# Mutating a nanobody against a Bacteroidales HEAT repeat protein

The starting design is a nanobody that sits with all three CDR loops against a largely helical face of its target, a HEAT repeat domain-containing protein from Bacteroidales. Every structure and binding verdict here comes from prediction, not measurement.

Target: MDYSKKLSDLESIVRSCLMTDEDISFCNKLLLMLTMSSGNPEWVENLCIEIIKSQRNIELRGLAITCIGHLARIHGKINHKNVLTALTSVMDNAELSGRAEDAISDIEMFVKK

Starting nanobody: QVQLQESGGGLVQPGGSLRLSCAASGDISNVILLGWYRQSPGKQRELVATIDSFGHTDHVYSVKGRFTISRENAKNAWYLQMNSLKPEDTGVYYCHAKLRGRLESWGQGTQVTVSS

Predicted complex (target, then binder):
């Protein structure tokens, strides 16, 4: 049995849901669950980056920013280049900038230099 | 609180260079992101470059390859090296620090004028 292919198919479905589903409350719960319990934190980080850069609902984008902070706290590692670029891209957005600053603070505190 | 003071602005010919400096004083332990902004006449203030505590930099497209942000932790200072200056770069340049707790600090601004 090829569990790697089955996992990849499920990840594609989950990504499609987070990027397109109109039920924002469901998407928020799903993203938070993935962040707190996924065994593939780099994949979840990439999902968060995609959501931050997207035209999705502002609450879901804000949660994705917060989830970057959670990943930093939980794992002590992030992709600095990709993450910083995503977070700085929303610094001029009054609805998101505060959460972006909080995420940068989490990275500063929990990611090893 | 963090207080910021810029220096290094001035009048320069197109193609010339300037180096802006920002000196920070006060309690810097809460600073999480450093940057430079500029305001051209008749326009809103815009981001130019940022640098984080890991040394990761980001520059807006219009200055990429010409401007370089850097920091000197021992002096609580950061810099904007501006090369190949164009008349479009004319404006007031502000250093900026974001602090933990959704706080920020701004310098007073230094004028950069690029004119033949």
């Amino acid at each position: 049995m090829d569990y790697s292919k089955k996992l990849s198919d499920l990840e594609s479905i989950v990504r499609s849901c987070l990027m397109t589903d109109e039920d924002i409350s469901f998407c928020n719960k799903l993203l938070l669950m993935l962040t707190m319990s996924s065994g593939n934190p780099e994949w979840v980080e990439n999902l968060c980056i995609e959501i931050i850069k997207s035209q999705r609902n502002i609450e879901l984008r804000g949660l994705a920013i917060t989830c970057i902070g959670h990943l930093a706290r939980i794992h002590g590692k992030i992709n600095h280049k990709n993450v910083l670029t995503a977070l700085t891209s929303v610094m001029d957005n009054a609805e998101l900038s505060g959460r972006a600053e909080d995420a940068i603070s989490d990275i500063e505190m929990f990611v090893k230099k | 609180q963090v207080q910021l003071q810029e220096s290094g602005g001035g009048l320069v010919q197109p193609g010339g260079s300037l180096r802006l400096s920002c000196a920070a004083s006060g309690d810097i332990s809460n600073v999480i992101l450093l940057g430079w902004y500029r305001q051209s006449p008749g326009k809103q203030r815009e981001l130019v470059a940022t640098i984080d505590s890991f040394g990761h930099t980001d520059h807006v497209y219009s200055v990429k390859g010409r401007f370089t942000i850097s920091r000197e932790n021992a002096k609580n200072a950061w810099y904007l090296q501006m090369n190949s200056l164009k008349p479009e770069d004319t404006g007031v340049y502000y250093c900026h620090a974001k602090l933990r707790g959704r706080l920020e600090s701004w310098g007073q601004g230094t004028q950069v004028t690029v004119s033949s």

Numbering runs sequentially along each chain, not by an antibody scheme. In CDR1, Ile32 rests on the target's Glu101, Ile104 and Ser105. In CDR2, Ser53 hydrogen-bonds to target Glu108, while Phe54 and His56 meet target His80. In CDR3, Lys98 and Arg102 form salt bridges with target Glu101 and Asp102, respectively, and Arg100 hydrogen-bonds to target Ser105. Each round starts from the best design so far and is compared with it, and only improvements are carried forward.

1. What happens with asparagine in place of Asp52, which grazes target Leu84, and aspartate in place of His56, which leans on target His80? The modelled interface improves greatly, and both mutations are kept. Asp56 hydrogen-bonds to His80 and the backbone of target Lys81, and the binder's Thr57 backbone also bonds to Lys81. Asn52 makes only faint contact. The new bonds probably anchor CDR2, though neither mutation can be credited alone.

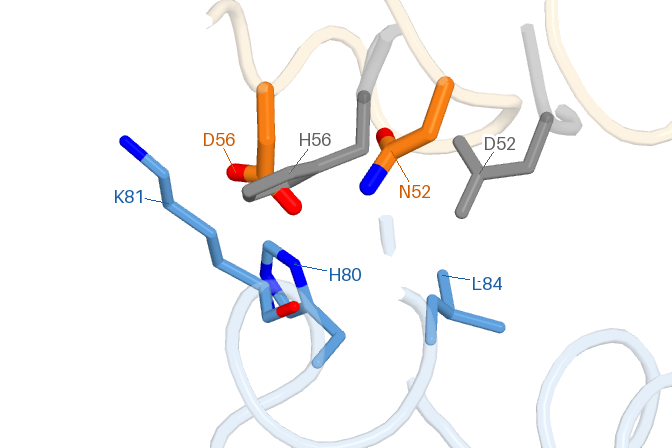
Asparagine in place of Asp52 and aspartate in place of His56, with old side chains gray, new ones orange, and target His80, Lys81 and Leu84 blue. Here and below, any dashes link polar atoms that lie close in one sampled model; only those that persist from model to model count as bonds in the text.

2. What about tryptophan in place of Phe54, which lies among target His80, Leu84, Ile107, Glu108, Val111 and Lys113? This is expected to enhance affinity, and it joins the best design so far. Trp54 trades the Glu108 contact for target Lys112. Elsewhere in the binder, Arg100 gains a hydrogen bond to the target's Glu101 backbone, and Ser53 loses its bond to Glu108. The larger ring probably covers this partly hydrophobic patch more fully.

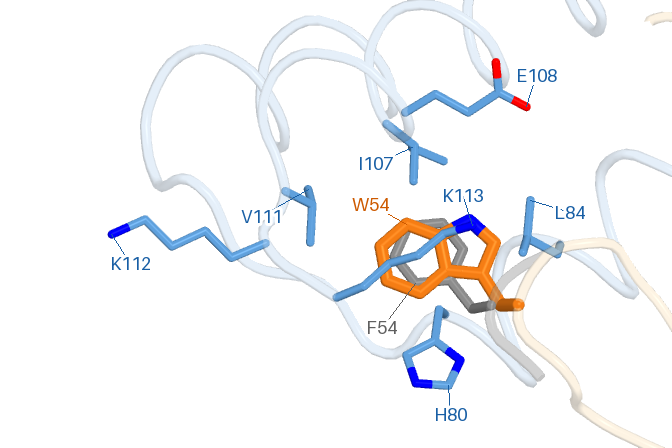
Tryptophan in place of Phe54, among target His80, Leu84, Ile107, Val111 and Lys112.

3. How does the design fare with tryptophan in place of Asp56 and leucine in place of Arg100? The aspartate holds target His80 and Lys81, while the arginine hydrogen-bonds to target Glu101 and Ser105 and pairs with Glu108. The modelled interface deteriorates sharply, leaving no reliable pose. Both mutations put hydrophobic groups at polar contacts, so either could be responsible.

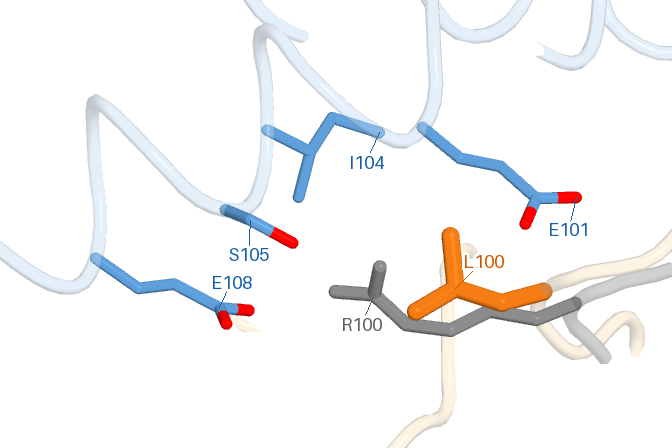
Leucine in place of Arg100, overlaid on the earlier pose near target Glu101, Ser105 and Glu108.

4. What does glycine do in place of Arg102, which now hydrogen-bonds to the target's Asp92 backbone and lies against Ala94 and Ser97? It is expected to reduce affinity greatly. Glycine only brushes target Glu101, binder Arg100 loses its bond to that residue's backbone, and binder Glu104 sits near the like-charged Asp92. Lost contacts and charge repulsion probably both contribute.

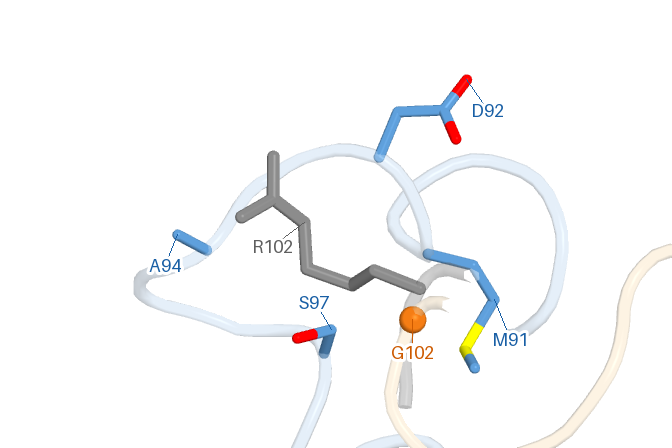
Glycine in place of Arg102, near target Asp92, Ala94 and Ser97.

5. What follows from proline in place of Asp56, the partner of target His80 and Lys81? The mutation is predicted to be severely damaging, and the nanobody cannot be placed with confidence. Proline has no side-chain group to bond with His80, and its rigid ring may distort the loop.

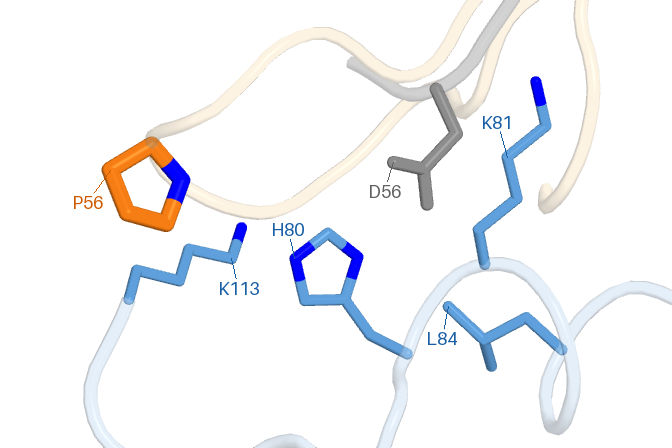
Proline in place of Asp56, overlaid on the earlier pose near target His80 and Lys81.

6. What about isoleucine in place of Asp56 together with serine in place of Arg102? The aspartate engages target His80 and Lys81, and the arginine reaches target Asp92, Ala94 and Ser97. The pair is expected to reduce affinity substantially. No dependable pose emerges, perhaps because CDR2 and CDR3 lose footholds at once.

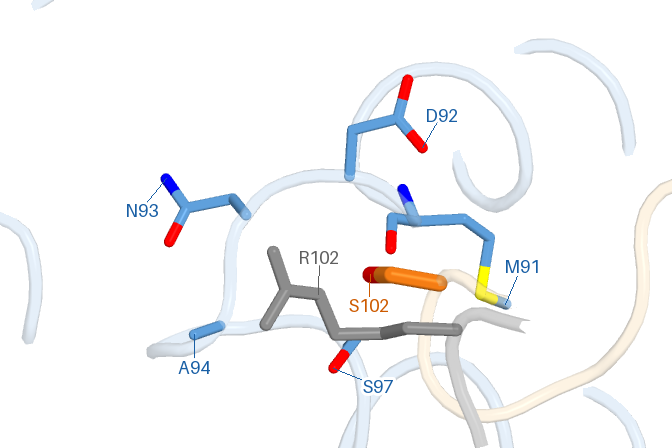
Serine in place of Arg102, overlaid on the earlier pose near target Asp92, Ala94 and Ser97.

7. What comes of valine in place of Leu33, which touches target Thr88, and alanine in place of Trp54, which covers the patch around target Ile107? The modelled interface deteriorates badly, and the binding position becomes uncertain. Both side chains shrink, so lost packing is the likely cause, though their shares cannot be separated.

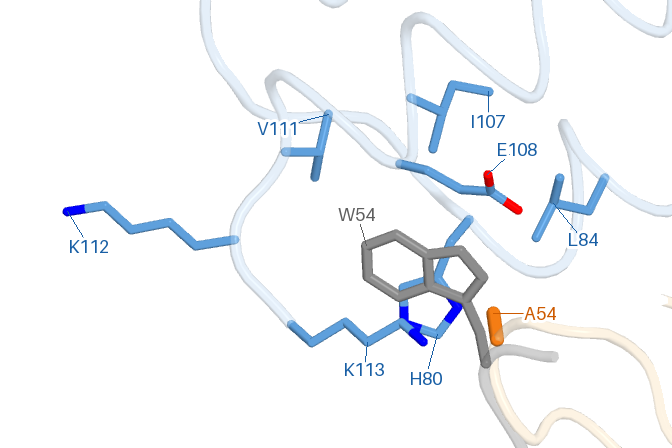
Alanine in place of Trp54, overlaid on the earlier pose near target Leu84, Ile107 and Val111.

8. How does glutamate behave in place of Arg100, which bonds to target Glu101, Ser105 and Glu108? The charge reversal is predicted to be highly damaging, with no trustworthy pose. A negative side chain cannot keep the salt bridge and is probably repelled by both target glutamates.

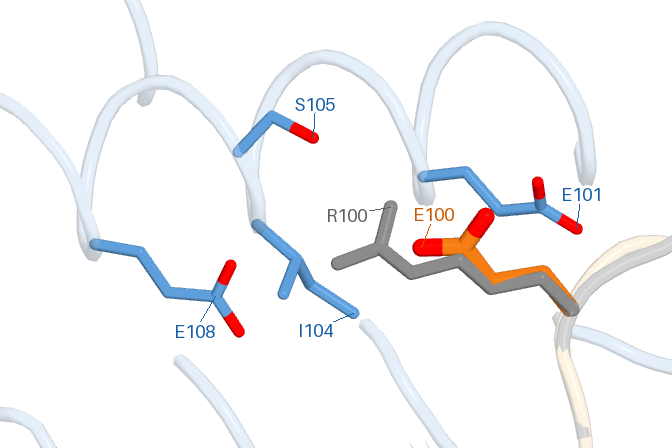
Glutamate in place of Arg100, overlaid on the earlier pose near target Glu101, Ser105 and Glu108.

9. What happens with arginine in place of Trp54 and asparagine in place of Asp56? Both old residues touch target His80, and the tryptophan also covers Leu84, Ile107 and Val111. A large reduction in affinity is expected, and no clear pose is found. Arginine may suit a hydrophobic patch bordered by lysines poorly, but removing the aspartate's charge could also matter.

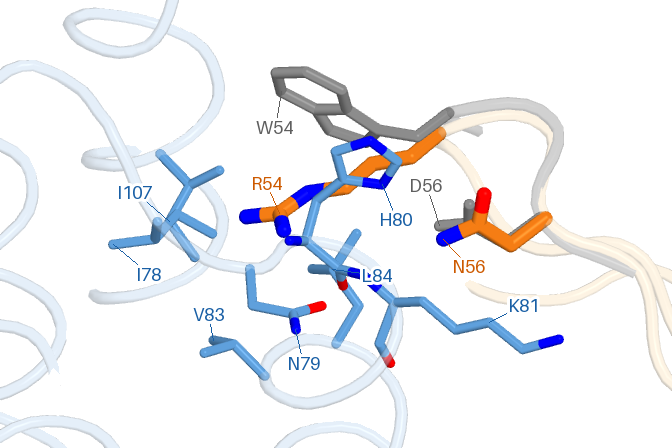
Arginine in place of Trp54 and asparagine in place of Asp56, overlaid on the earlier pose near target His80, Lys81 and Leu84.

10. What does tryptophan do in place of Thr57, whose backbone hydrogen-bonds to target Lys81? The modelled interface deteriorates greatly. That bond survives, but the pose shifts: binder Ile32, Leu33 and Trp54 lose contact with target Met91, Thr88 and Leu84, respectively. New contacts, including a hydrogen bond from binder Thr50 to Thr88, apparently fail to compensate. The bulky ring may force the shift.

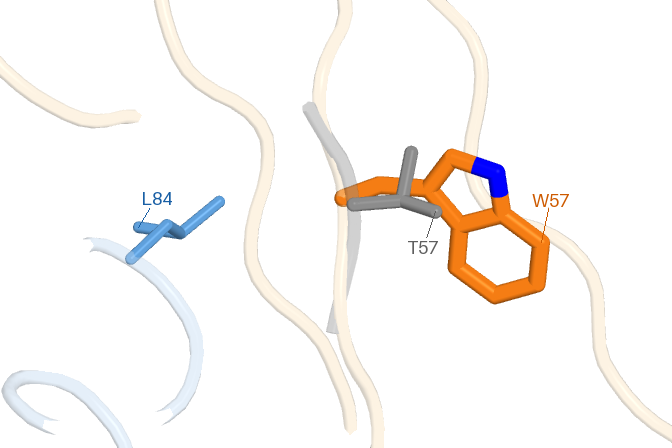
Tryptophan in place of Thr57, with the old binder overlaid on the new pose and target Leu84 drawn.

11. What about histidine in place of Asn52 and arginine in place of Gly101? The asparagine skims target Leu84, and the glycine's backbone hydrogen-bonds to target Glu101. Together the mutations are predicted to be very damaging, and the pose is unreliable. Either larger side chain could crowd the interface, and CDR3 may need glycine's flexibility.

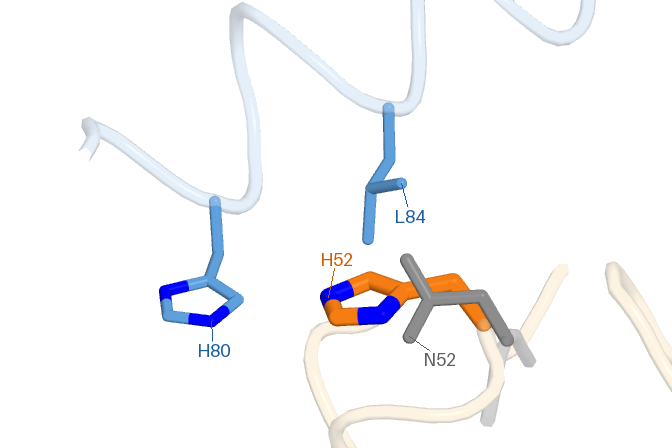
Histidine in place of Asn52, near target His80 and Leu84.

12. How does tyrosine fare in place of Arg102, which contacts target Asp92, Ala94 and Ser97? It is expected to reduce affinity steeply, and no convincing pose remains. A stiff, neutral ring probably cannot reproduce arginine's flexible reach and hydrogen bonding.

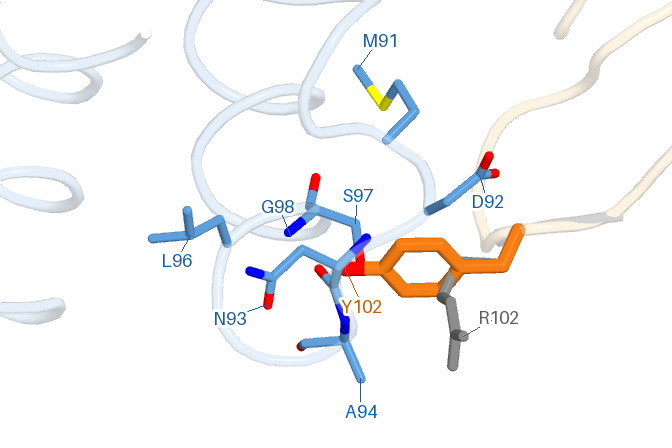
Tyrosine in place of Arg102, overlaid on the earlier pose near target Asp92, Ala94 and Ser97.

13. What follows from histidine in place of Trp54, which spans target His80, Leu84, Ile107 and the C-terminal tail? The modelled interface deteriorates severely, without a well-defined pose. Although aromatic, histidine is smaller and more polar than tryptophan or phenylalanine, so it probably buries this patch poorly.

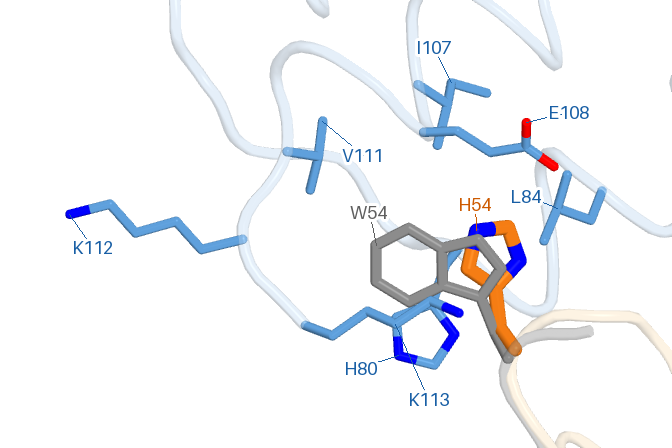
Histidine in place of Trp54, overlaid on the earlier pose near target His80, Leu84, Ile107 and Val111.

14. What does glutamate do in place of Thr57, which meets target Lys81 through its backbone? It is predicted to be tolerated, with essentially no change, so threonine stays. The hydrogen bond persists, and the side chain seems to contribute little directly.

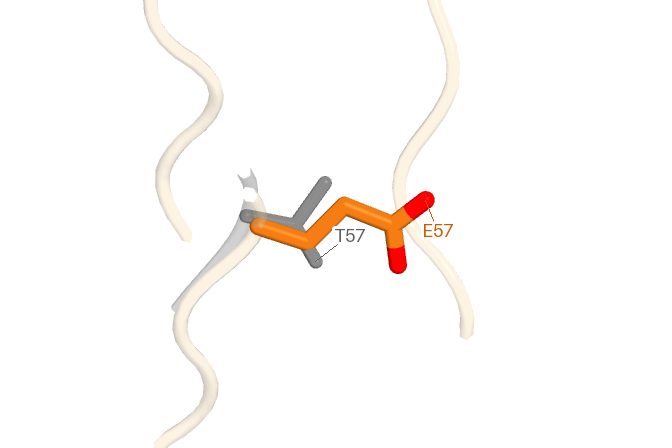
Glutamate in place of Thr57, with no target residue near enough to draw.

15. What comes of aspartate in place of Ser53, whose backbone hydrogen-bonds to target Lys113? The mutation is expected to reduce affinity. Asp53 forms a salt bridge with Lys113 but also sits close to target Glu108, and that repulsion may outweigh the gain.

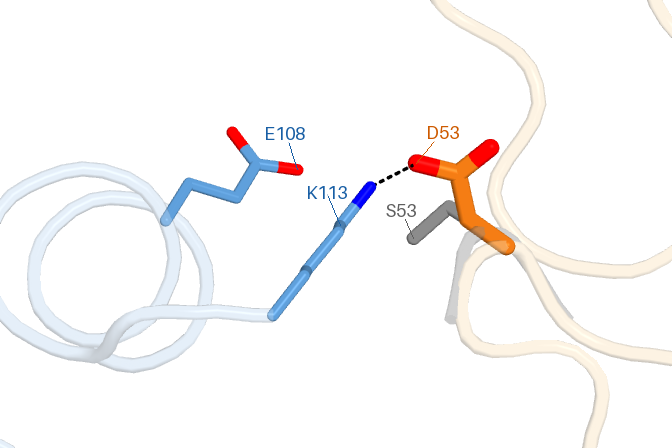
Aspartate in place of Ser53, near target Glu108 and Lys113.

16. How does histidine behave in place of Arg100, the partner of target Glu101, Ser105 and Glu108? The modelled interface deteriorates. His100 hydrogen-bonds to both glutamates and touches target Ile104, but the salt bridge and the Ser105 bond disappear. Binder Ile32, Leu33 and Arg102 also lose contacts, suggesting that arginine's length and charge help seat the neighboring residues.

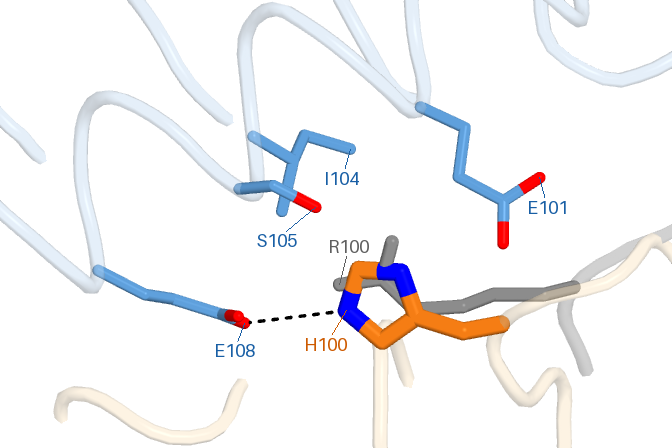
Histidine in place of Arg100, near target Glu101, Ile104, Ser105 and Glu108.

The best design overall comes from round 2 and carries asparagine in place of Asp52, tryptophan in place of Phe54 and aspartate in place of His56. Its modelled interface improves greatly on the starting one, though the prediction is only moderately confident.

Final nanobody: QVQLQESGGGLVQPGGSLRLSCAASGDISNVILLGWYRQSPGKQRELVATINSWGDTDHVYSVKGRFTISRENAKNAWYLQMNSLKPEDTGVYYCHAKLRGRLESWGQGTQVTVSS

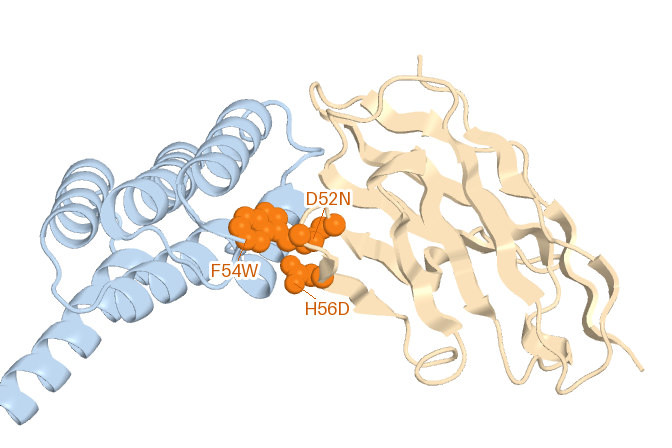
The final complex, with the target pale blue, the binder pale orange and the mutated side chains as orange spheres.

In CDR2, the predictions favor a large hydrophobic aromatic at binder position 54, with tryptophan the best tried, over target Leu84, Ile107 and Val111. They also favor aspartate at 56, facing target His80 and Lys81, although its gain is seen only alongside Asn52. In CDR3, they favor arginine at 100 for target Glu101, Ser105 and Glu108, and arginine at 102 for the target's Asp92 backbone. Binder Ile32, Leu33 and Lys98 add packing around target Thr88 and Met91, and Lys98 pairs with Asp92.

In the binder, the predictions argue against negative charge at 53 or 100, histidine at 54 or 100, proline at 56, and glycine or tyrosine at 102. Position 57 works through its backbone and accepts glutamate, but the bulk of tryptophan is best avoided there.